Replacements in a minibinder against a Methylobacterium AraC-family regulator

The starting design is a 67-residue minibinder modelled against an AraC-family transcriptional regulator from Methylobacterium.

Target sequence: MSVRETVPILVETTDAVEQKHAFDYWRSTVLARVDATPLAPDVPFAAGRRLAITRHGAVLHTLSNPIGVERTALHVRRDGRDDIAIVLLLQGSGYVEQGNGGALLSAGDVTVHAMDQPFAIGSRDSYEEIRLQVPRAAFLSQVGSVQAFAGRRLRATPLSGLFATYLRSFSETIGGLSEAEAGIALEGVLHLLRALADGQGEKAGDDLSGDAVRALALAHIERRLHDPAFGPEALPAALRVSRSRLYAAFTGDEGVAAKIRDARLDRAYRRLRGGTRIASVMTSCGFTDAATFSRAFRRRFGVAPRDVLERRP

Starting design: MDINYLYIILYVRYKGKIRIYYPRIRKTPEAFKEKKEELKQMIKDNEGNEELVENLKALLRYLDFIN

Binder residues 9 to 11 pair, backbone to backbone, with the target strand carrying Ile9 and Val11. The binder's first strand meets a target helix at Tyr25 and Thr29, and its second helix lies across target Pro8, Leu10 and Ile53. All structures and binding effects here are computed, not measured.

1. F65V shrinks a second-helix residue that nestles against target Ile53, Ala58, Leu60 and Gln133 while its backbone hydrogen-bonds to Arg33 and Arg81. Is this mutant predicted to bind less or more avidly than the starting design? Result: Far less avidly. No reliable pose emerges, perhaps because valine cannot fill the ring's largely nonpolar site.

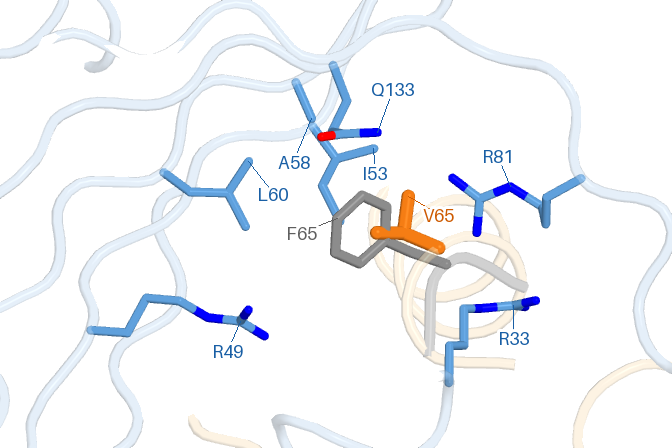
F65V, with the old side chain gray, the new one orange and target residues, including Ile53, Ala58 and Leu60, blue. Dashes in these pictures mark polar contacts in a single prediction; only those that persist from model to model count as bonds in the text.

2. Binder Leu6, in the first strand, rests on target Thr29. What happens to binding with L6S? Result: Predicted binding deteriorates sharply. The binder's placement becomes uncertain, and small, polar serine probably covers the threonine poorly.

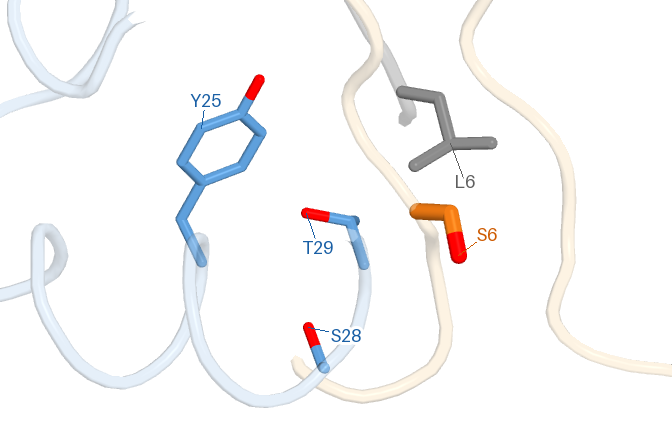
L6S beside target Tyr25, Ser28 and Thr29.

3. Binder Arg13, in the second strand, has a backbone hydrogen bond to target Thr6, and binder Ala58, in the second helix, touches target Pro8. Say whether R13H with A58W raises predicted binding. Result: It doesn't; it lowers it greatly. There is no dependable pose. Tryptophan may be too bulky, but either replacement could be responsible.

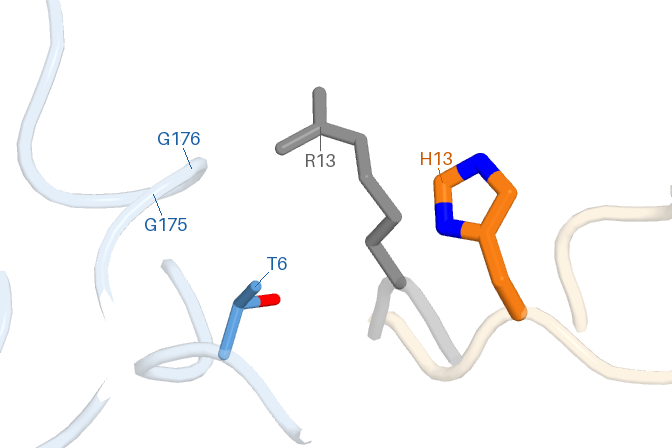
R13H, overlaid on the earlier pose, near target Thr6, Gly175 and Gly176.

4. Binder Ile8, in a loop, touches target Leu10. Binder Tyr11, in the second strand, pairs with the backbone of target Ile9 and leans on Ile9 and Val11. Is the I8V, Y11Q mutant expected to bind less or more avidly? Result: More avidly, and it becomes the running best. Val8 keeps its contact, and Gln11 holds target Ile9 but leaves Val11. These contacts do not explain the gain, and neither replacement can be credited alone.

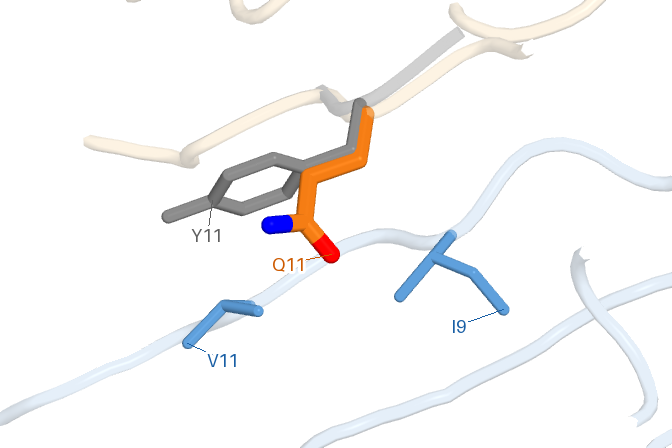
Y11Q beside target Ile9 and Val11.

5. The binder's terminal Asn67 only grazes target Arg33. What happens to binding with N67S? Result: Predicted binding improves, and Ser67 joins the running best. Serine likewise just brushes Arg33. Binder Glu54 is no longer close to target Glu5, which might ease repulsion, though the link is unclear.

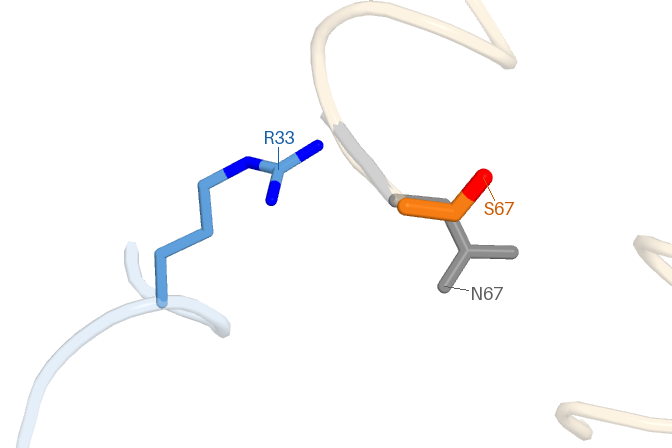
N67S beside target Arg33.

6. Binder Leu6 touches target Thr29. Binder Arg61, in the second helix, lies on target Ile53 and Thr54, hydrogen-bonds to the Ile53 backbone and forms a salt bridge with Glu179, close to like-charged Arg55. Say whether L6Q with R61I raises predicted binding. Result: It doesn't; it lowers it steeply. No trustworthy pose is found. As with L6S, a polar residue at position 6 may be at fault, although R61I could contribute.

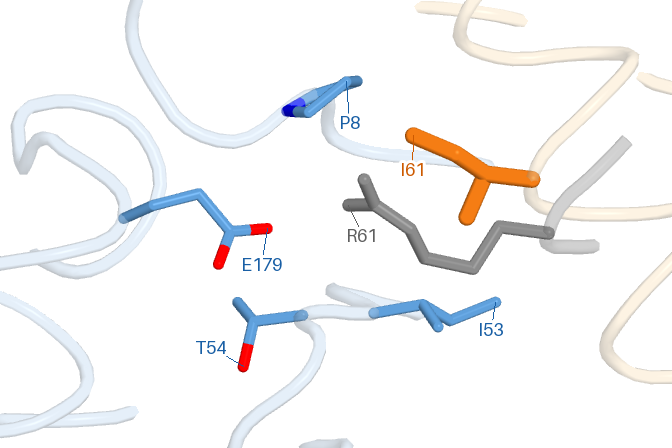
R61I among target Pro8, Ile53, Thr54 and Glu179.

7. Binder Ile9, in a loop, touches target Val11 and pairs with its backbone, while binder Leu10, in the second strand, meets the target's own Leu10. Is the I9W, L10E mutant predicted to bind less or more avidly than the running best? Result: Far less avidly. Its placement is unresolved. Glutamate may put a charge against a nonpolar surface, or tryptophan may disturb the pairing.

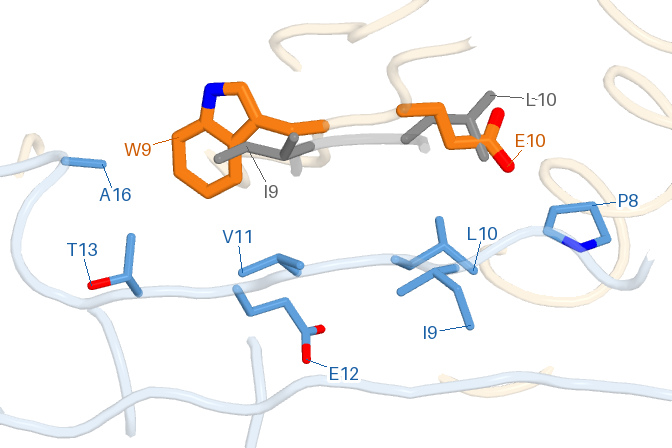
I9W and L10E, overlaid on the earlier pose, along target Ile9, Leu10 and Val11.

8. Binder Ile66, ending the second helix, makes only glancing contact with target Glu12, Ala32, Arg33 and Arg49. What happens to binding with I66W? Result: Modelled binding deteriorates greatly. Trp66 settles against target Arg49, but binder Arg61 loses its hydrogen bond to target Ile53, and binder Tyr62 leaves target Leu51. The large ring plausibly nudges the helix from its seat.

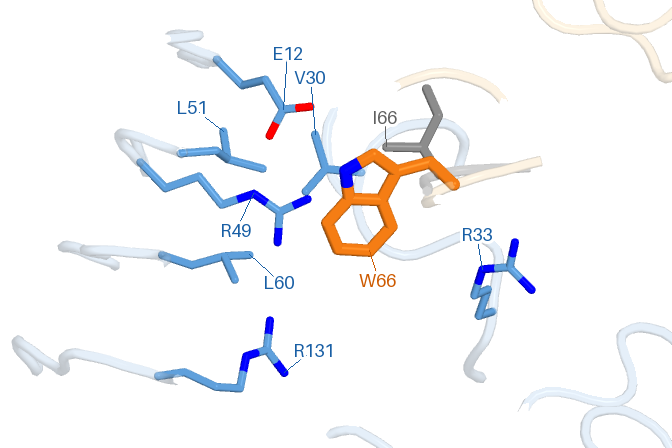
I66W near target Glu12, Arg33, Arg49 and Leu51.

9. Binder Tyr62, in the second helix, touches target Leu10, Leu51, Ile53 and Glu12, hydrogen-bonding to the last. Binder Phe65 occupies the site by target Ala58 and Leu60. Say whether Y62E with F65R raises predicted binding. Result: It doesn't; it lowers it severely. No credible pose remains, probably because charged side chains suit this mostly nonpolar patch poorly.

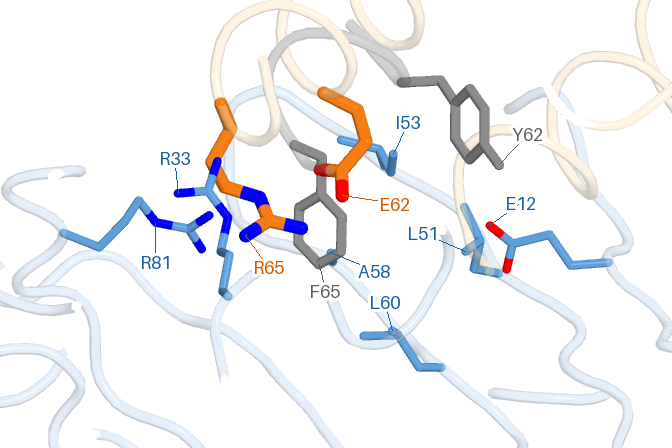
Y62E and F65R, overlaid on the earlier pose, near target Glu12, Leu51, Ile53 and Leu60.

10. Binder Gln11 pairs with the backbone of target Ile9. Is the Q11W mutant expected to bind less or more avidly than the running best? Result: Far less avidly. The binder cannot be placed with confidence. Tyrosine allows pairing here, so the trouble may be tryptophan's broader double ring.

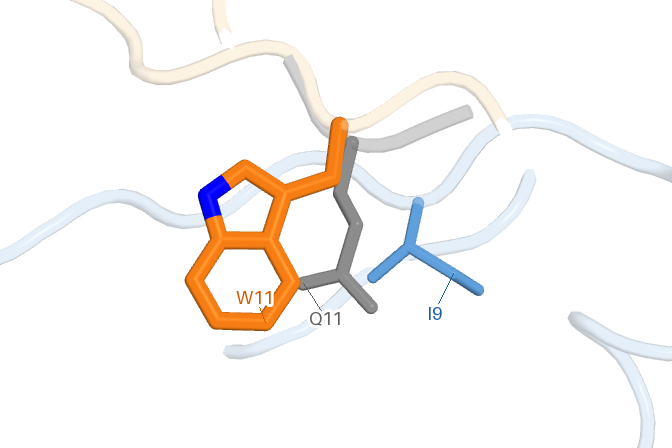
Q11W beside target Ile9.

11. In the binder's second strand, Gln11 pairs with target Ile9 and Tyr14 rests on target Glu5. What happens to binding with Q11R and Y14V? Result: Predicted binding deteriorates sharply. Arg11 keeps the pairing and lies against Ile9, but Val14 makes no lasting contact, and binder Arg13 loses its backbone bond to target Thr6. This end of the strand may loosen, though neither replacement is tested alone.

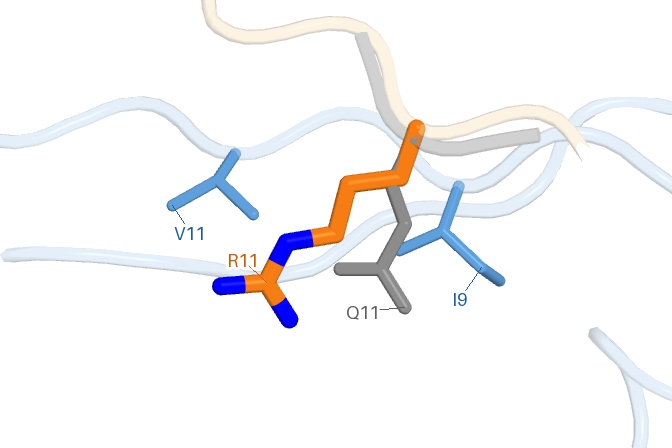
Q11R beside target Ile9 and Val11.

12. Binder Tyr7, in the first strand, touches target Ala16 and Tyr25, with a backbone hydrogen bond to the latter. Binder Arg61 engages target Ile53, Thr54 and Glu179. Say whether Y7W with R61W raises predicted binding. Result: It doesn't; it lowers it greatly. With no reliable pose, crowding at either site is only a guess.

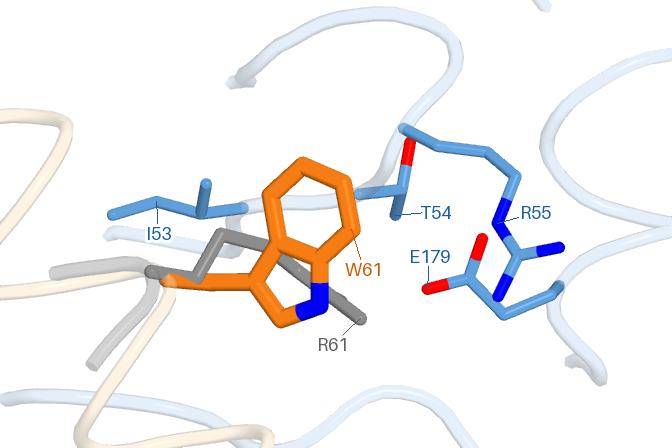
R61W among target Ile53, Thr54, Arg55 and Glu179.

13. Binder Lys27, in a loop, hydrogen-bonds to target Ser28 and touches Thr29, while binder Arg61 covers target Ile53 and Thr54 and bridges to Glu179. Is the K27S, R61F mutant predicted to bind less or more avidly? Result: About equally avidly, so the running best stays. Ser27 still touches Thr29 and Phe61 still covers Ile53 and Thr54, but the hydrogen bonds and salt bridge are gone. Packing may matter more here, or relief from repulsion by target Arg55 may offset the losses.

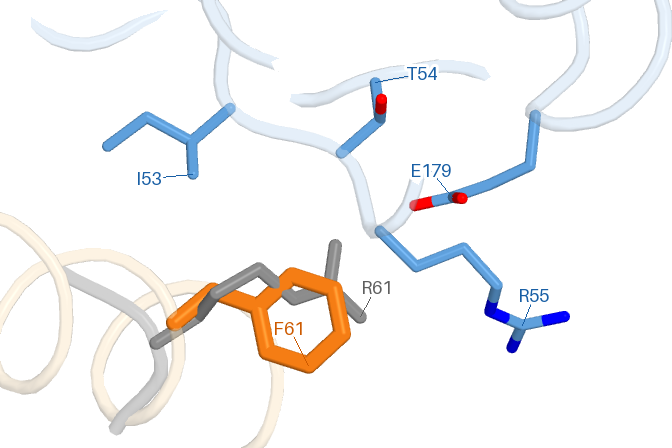
R61F among target Ile53, Thr54, Arg55 and Glu179.

14. Binder Ala58 touches target Pro8. What happens to binding with A58I? Result: Predicted binding improves, and Ile58 is kept. It still meets Pro8, but the pose shifts. Binder Met1 reaches target His21 and Tyr25, binder Ile3 leaves His21, and binder Tyr7 trades target Ala16 and its bond to Tyr25 for a backbone bond to Thr29. Isoleucine may cover the proline more fully, though the shift could also contribute.

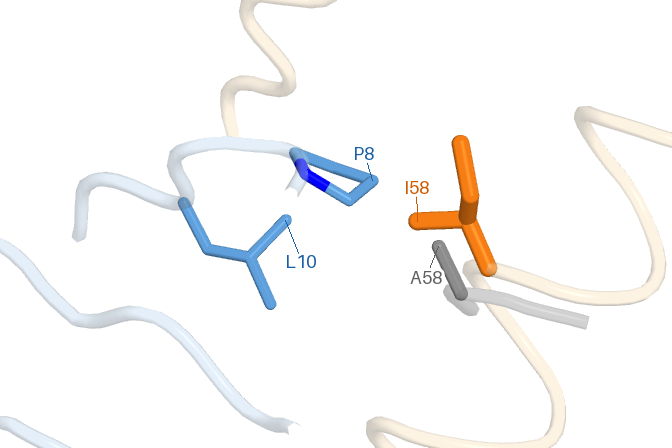
A58I beside target Pro8 and Leu10.

The overall best carries I8V, Y11Q, A58I and N67S, and is predicted to bind far better than the start. In its confidently modelled complex the strand pairing has slid, with binder Gln11 opposite target Val11 and binder Arg13 opposite target Ile9.

Final design: MDINYLYVILQVRYKGKIRIYYPRIRKTPEAFKEKKEELKQMIKDNEGNEELVENLKILLRYLDFIS

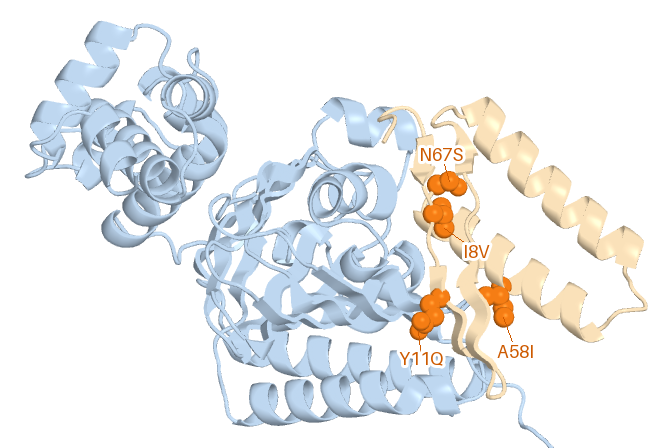
The whole final complex, with the target pale blue, the binder pale orange and side chains that differ from the start as orange spheres.

The predictions favor a binder that pairs a strand with target residues 9 to 11 and covers the nonpolar surfaces nearby. That means an aromatic ring at binder position 65, leucine at 6 against target Thr29, and a medium-sized hydrophobic residue at 58 against target Pro8. Binder Leu10, Tyr14 and Tyr62 seem worth keeping, as does Val8 with Gln11, though that evidence comes mostly from paired replacements. Serine is preferred to asparagine at 67, and position 61 appears to need contact with target Ile53 and Thr54 more than a salt bridge. The predictions disfavor a small side chain at 65, polar residues at 6, charges on the nonpolar contacts, and tryptophan at 11 or 66.